Engineer: A tryptophan sits in a loop at this site on toxin CcdB from Reyranella, with two helices of a 63-residue minibinder against it.

The target sequence is MQLEVFANPLPRARRAFPYVVVLQSDISVQGSERIITFLAARSQVASVVGRLTPIVEFAGKEFVVLMPWMTSVPVSELRTPVADLRGFRDRIVDAIDWLFLDI

The starting binder is MKKEEIEKLVEEIKKIIKENDLSPLAAAFAESLERMKHMSDKIKIKILKKRLESVKKIAKEKQ

A model of the two together, with the target as the first chain:
Amino acid sequence: MQLEVFANPLPRARRAFPYVVVLQSDISVQGSERIITFLAARSQVASVVGRLTPIVEFAGKEFVVLMPWMTSVPVSELRTPVADLRGFRDRIVDAIDWLFLDI
Amino acid sequence: MKKEEIEKLVEEIKKIIKENDLSPLAAAFAESLERMKHMSDKIKIKILKKRLESVKKIAKEKQ
């Protein structure tokens, strides 16, 4: 499940952000929750691309990982994955580290 | 107080969304914020500060 893409399970948020990516599973608080963040089409948010908001690609299209929009969802709301972003692991993990670097 | 800082960050993000007519983000913000209730205040503040920066950039791009 980690670094897999799903349809956004938040029914109103998916109007703006149709997909989410599941982040590192070791951050699960309850075991039944998964930490996720939103994916936005690159054309929609071109000015927000950076180290904290890296570009990924699936299905022939570029998306921005909106790491600042990190939140959680029940695992039961995550059904069939639509893509696998393990090829972008290094840049996704780097963005997570930047989000929490100032401990 | 951390709860007061969280409230100020939330209010500022909502204001930018409203003033820039970013209505789809209003729903996304409200839903994602409700899901953050399980996170510590320290973690919420870190995320919300970065989210504020993100919303400002999105708003600027529409101009």

What surrounds that tryptophan?

Analyst: It is the target's Trp69, in a stretch running from Pro68 to Ser72. The binder's second helix also covers target residues Leu10 to Phe17, while its third reaches Val48 and Phe100. All the structures and binding effects here are computed, not measured. Each trial is compared with the reference, the best design so far.

Engineer: The first mutation is M39W. The binder's Met39, in a loop, rests against the target's Thr71. Is it predicted to improve binding, or is it a liability?

Analyst: It improves predicted binding and becomes the reference. Trp39 spans the target's Met70, Thr71 and Ser72, so the broad ring probably buries surface that methionine leaves open.

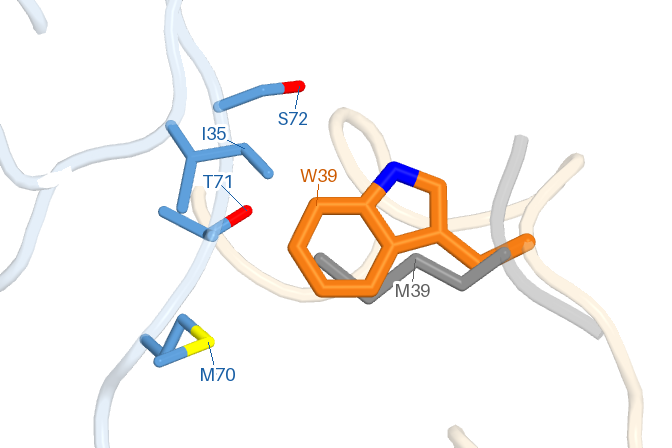
M39W beside target Met70, Thr71 and Ser72, with the old side chain gray, the new one orange and target residues blue. These views use one predicted model apiece and draw its polar contacts as dashes; some don't hold up in repeat predictions, and the text doesn't count them.

Engineer: The binder's Glu31, in helix 2, touches target Leu10, Pro11 and Arg12 and hydrogen-bonds to the backbone of Arg12 and Ala13. What verdict would you give E31M?

Analyst: Strongly unfavourable; predicted binding falls a long way. Met31 still touches Leu10 and Arg12, but both hydrogen bonds vanish. Those backbone groups likely need a polar partner.

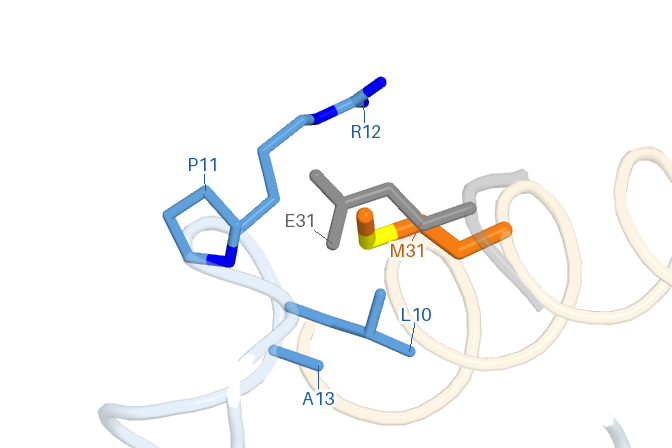
E31M with target Leu10, Pro11, Arg12 and Ala13.

Engineer: The binder's Ser32 lies against target Phe38 and Thr71, its backbone bonding to Thr71. Is binding expected to be better with S32T?

Analyst: No, far worse, and the complex has no reliable predicted arrangement. That leaves no contacts to read, though threonine's extra methyl may crowd a tight spot.

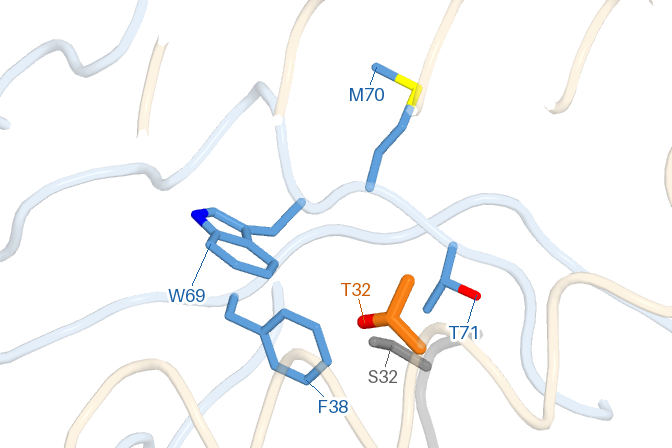
S32T with target Phe38, Trp69, Met70 and Thr71.

Engineer: Also in helix 2, Ala28 touches the target's Ala13 and Phe17. Is the A28L variant predicted to bind worse?

Analyst: No, better, and it is the new reference. Leu28 keeps both contacts and reaches target Phe38 and Trp69, apparently filling a hollow among aromatic rings.

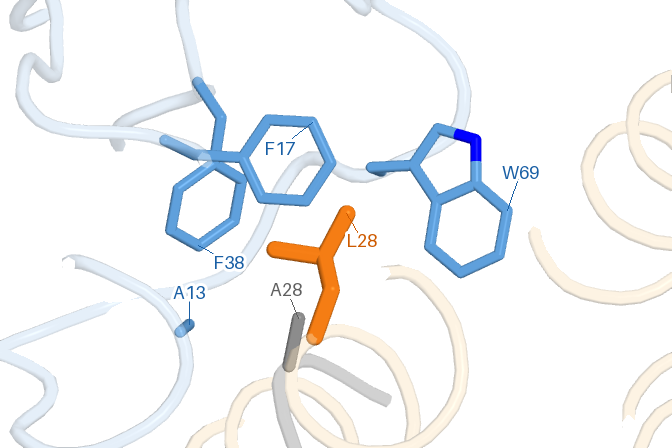
A28L among target Ala13, Phe17, Phe38 and Trp69.

Engineer: In helix 3, the binder's Arg51 lies along target Pro68 and Trp69 and hydrogen-bonds to the backbone of both, plus Met70. Does R51I help or hurt in the predictions?

Analyst: It hurts badly, leaving no dependable placement for the binder. Isoleucine has no side-chain donors, so it presumably leaves the loop's carbonyls without a partner.

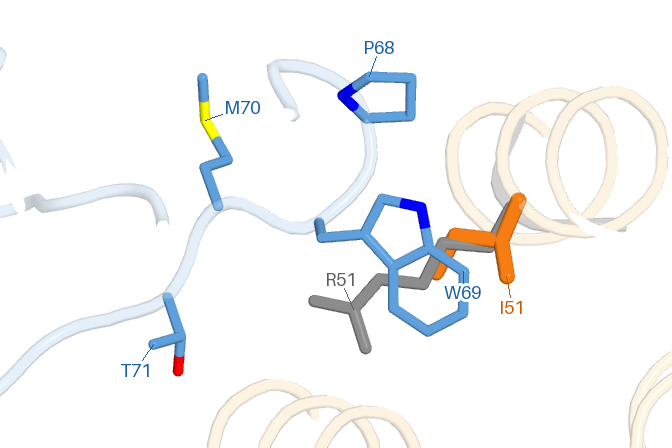
R51I with target Pro68, Trp69, Met70 and Thr71.

Engineer: E31D shortens the binder's glutamate that bonds to the backbone of target Arg12 and Ala13. Your verdict?

Analyst: Unfavourable; computed binding goes down. Asp31 keeps those bonds and adds a salt bridge to Arg12, but loses Pro11. Elsewhere, the binder's Val55 leaves Trp69. The shorter reach may pull the binder out of its best fit.

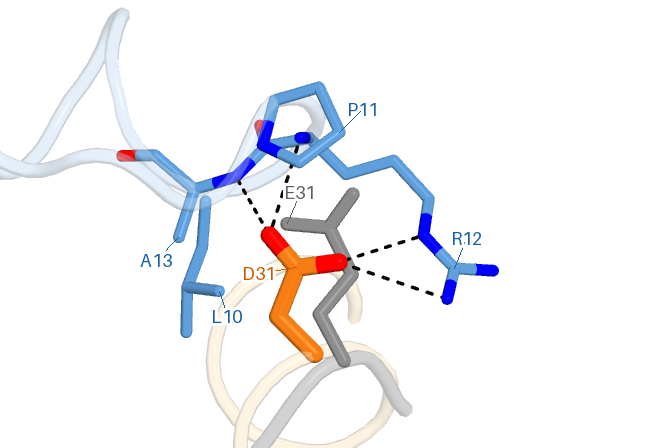
E31D with target Leu10, Pro11, Arg12 and Ala13.

Engineer: The binder's Pro24, early in helix 2, contacts target Phe17. Does P24M give better predicted binding?

Analyst: No, about the same, so the reference stays. Met24 also touches only Phe17, suggesting that its length finds little more to bury.

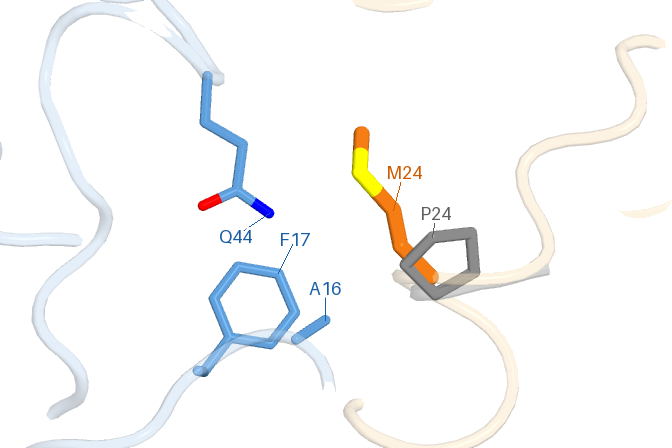
P24M near target Ala16, Phe17 and Gln44.

Engineer: The binder's Ser54, in helix 3, only grazes target Trp69. Is S54F expected to bind worse?

Analyst: No, better, and it carries forward. Phe54 nestles among the target's Val48, Thr53, Leu66 and Trp69, a mostly nonpolar pocket that serine is probably too small to use.

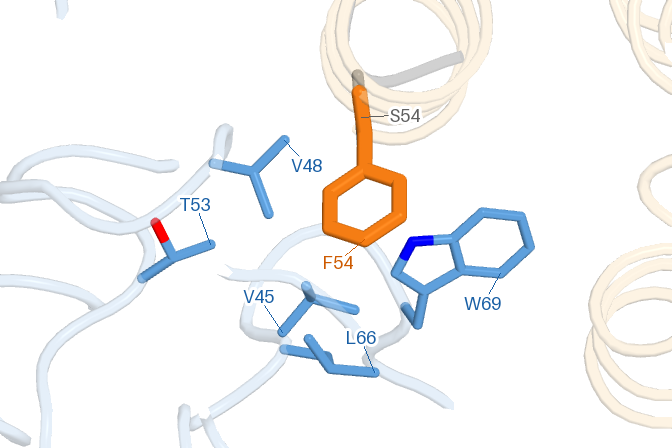
S54F among target Val45, Val48, Thr53, Leu66 and Trp69.

Engineer: This trial combines P24D, K46G and E61A. The binder's Pro24 touches target Ala16 and Phe17, Lys46 brushes Phe100, and Glu61 hydrogen-bonds to Ser47. Predicted improvement or liability?

Analyst: An improvement, and all three enter the reference. Asp24 keeps proline's contacts, Gly46 skims target Ile103, and Ala61 gives up the hydrogen bond. The binder's Lys42 now meets Ile103. These contacts don't explain the gain, and no single mutation can take the credit.

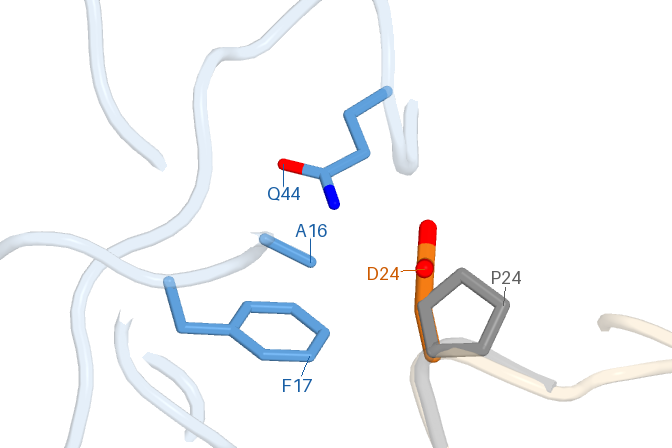
P24D near target Ala16, Phe17 and Gln44.

Engineer: Now R35N, I47M and R51Y together. The binder's Arg35 touches target Leu10 and Thr71, bonds through its backbone to Ser72, and pairs with Glu77. Ile47 contacts Met70, and Arg51 holds the Trp69 loop. What's the verdict?

Analyst: Very unfavourable for predicted binding, with no trustworthy pose. Losing Arg51 is a suspect, given R51I, but this trial can't separate the mutations.

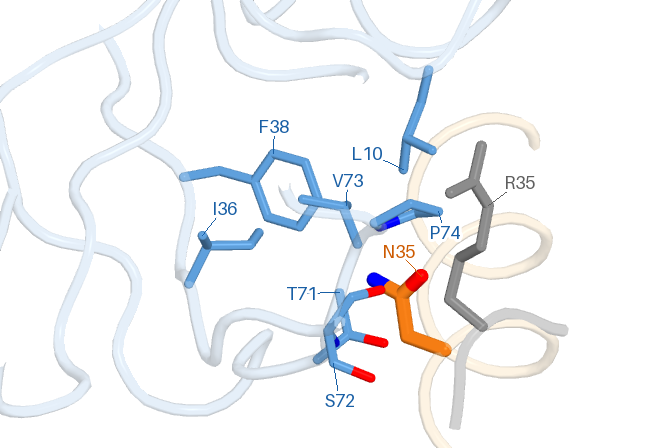
R35N, laid onto the earlier design's pose, near target Leu10, Phe38, Thr71 and Ser72.

Engineer: The binder's Lys50, within helix 3, leans on target Leu52, Pro68 and Leu99. Is predicted binding better with K50P?

Analyst: No, much worse. Pro50 touches the same residues, yet the binder's Glu31 loses its hold on Pro11 and Arg12. Proline lacks the backbone NH a helix needs, so a distortion may spread across the interface.

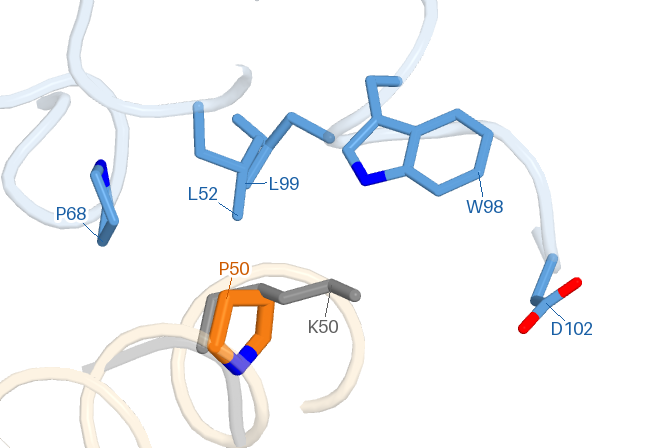
K50P with target Leu52, Pro68 and Leu99.

Engineer: And K50R, replacing that same lysine against Leu52, Pro68 and Leu99? Is it expected to bind worse?

Analyst: No, about equally, and Lys50 stays. Arg50 preserves the packing and adds hydrogen bonds to the backbone of target Trp98, Leu99 and Leu101. They may merely repay the cost of displacing water.

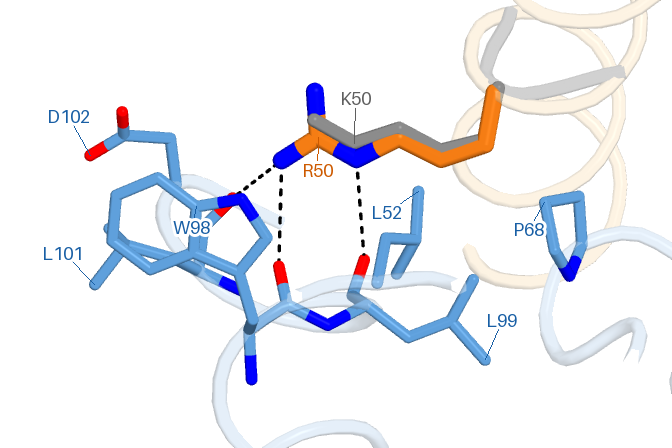
K50R with target Leu52, Pro68, Trp98, Leu99 and Leu101.

Engineer: R51Y alone replaces the binder's arginine that bonds to the backbone of target Pro68, Trp69 and Met70. Does it improve computed binding, or is it a liability?

Analyst: It's a severe liability. Tyr51 still covers Pro68 and Trp69 and bonds to Met70 and Thr71, but the bonds to Pro68 and Trp69 disappear. One hydroxyl seemingly can't replace arginine's array of donors. This mutation could by itself account for the drop when combined with R35N and I47M.

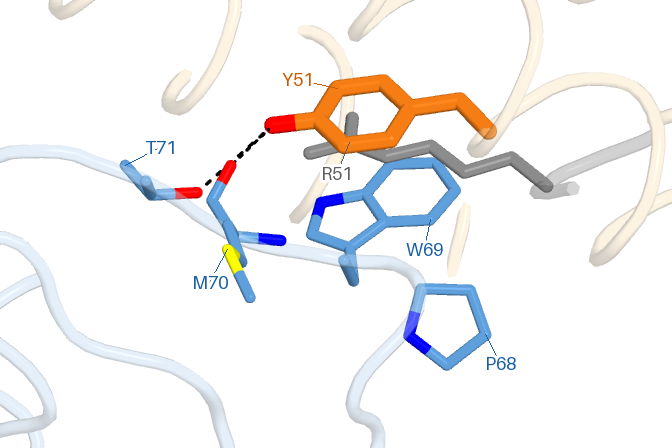
R51Y with target Pro68, Trp69, Met70 and Thr71.

Engineer: What verdict for R35N alone? The binder's Arg35 has contacts with target Leu10, Thr71 and Ser72, and the salt bridge to Glu77.

Analyst: Neutral; predicted binding is roughly flat, and the reference is unchanged. Asn35 loses the packing and salt bridge, but keeps the backbone bond to Ser72 and adds another from its side chain. The charge pair appears dispensable.

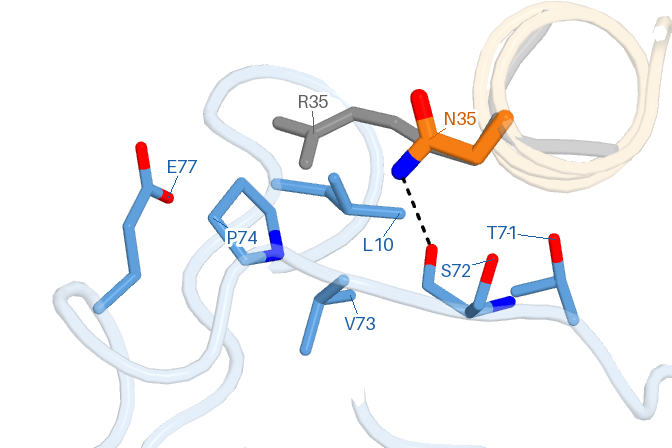
R35N near target Leu10, Thr71, Ser72 and Glu77.

Engineer: R35I puts a nonpolar residue in place of that arginine, with its bonds to target Ser72 and Glu77. Is binding predicted to be better?

Analyst: No, far worse. Ile35 touches Leu10 and Ser72 without hydrogen bonding, and the binder's Glu31 loses its bonds to Arg12 and Ala13. Since asparagine is tolerated, the likelier cause is the lost Ser72 bond or an awkward branched shape.

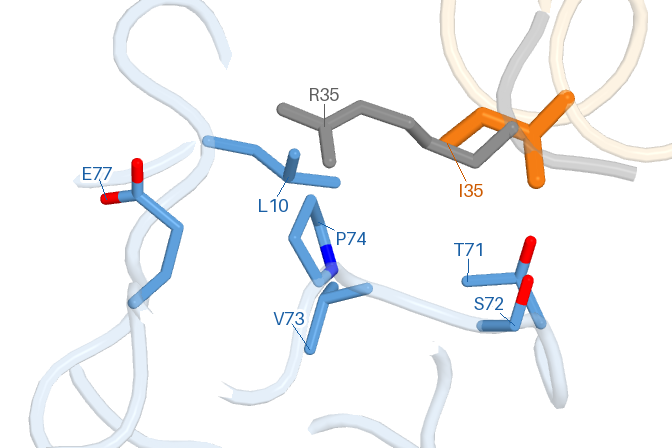
R35I near target Leu10, Thr71, Ser72 and Glu77.

Engineer: E31M comes up again on the current reference, where Glu31 still bonds to the backbone of target Arg12 and Ala13. Is it expected to bind worse here?

Analyst: Yes, worse, though less drastically than before. Met31 again touches Leu10 and Arg12 with no hydrogen bonds. The contacts gained since may cushion the loss.

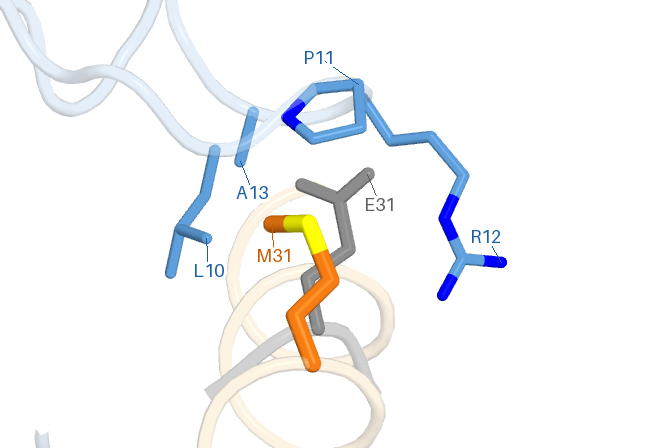
E31M on the updated binder, with target Leu10, Pro11, Arg12 and Ala13.

Engineer: Take A27V, S32V and V55M together. The binder's Ala27 touches target Arg12, Ser32 meets Phe38 and Thr71, and Val55 rests on Trp69. A predicted gain, or a liability?

Analyst: A liability. Val27 adds target Ala13, Val32 adds Trp69, and Met55 stays on Trp69, but the binder's Glu31 loses Leu10, Pro11 and its bond to Arg12's backbone. Added bulk may displace helix 2. Valine branches like the threonine tried at position 32, though the blame can't be assigned.

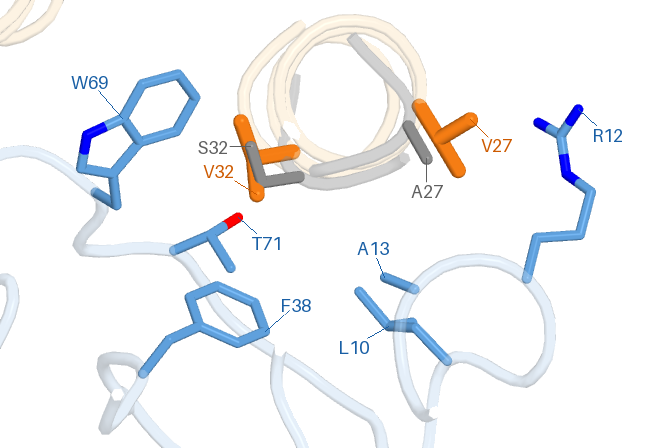
S32V and A27V with target Arg12, Ala13, Phe38, Trp69 and Thr71.

Engineer: Which design comes out best overall?

Analyst: The one carrying P24D, A28L, M39W, K46G, S54F and E61A. It is predicted to bind far better than the start, with a confidently modelled interface.

Its sequence is MKKEEIEKLVEEIKKIIKENDLSDLAALFAESLERMKHWSDKIKIGILKKRLEFVKKIAKAKQ

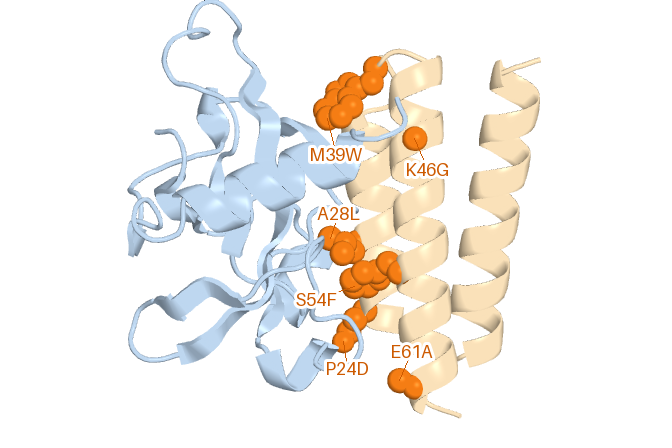
The final complex, with the target pale blue, the binder pale orange and side chains that differ from the start as orange spheres.

Engineer: So what does this target want from a binder?

Analyst: The predictions favor large hydrophobic side chains where there is room: the binder's Leu28 among target Phe17, Phe38 and Trp69, Phe54 between Val48, Leu66 and Trp69, and Trp39 over Met70 to Ser72. They also favor two polar anchors on the target's backbone, Glu31 at Arg12 and Ala13, and Arg51 at Pro68 to Met70.

Binder position 32 does best with little serine. Position 35 accepts arginine or asparagine, both bonded to target Ser72, position 50 takes lysine or arginine, and position 24 is forgiving. The predictions argue against replacing either anchor, even with aspartate at 31, against branched residues at 32 or 35, and against proline within helix 3. Extra contacts don't appear to pay when the anchors slip.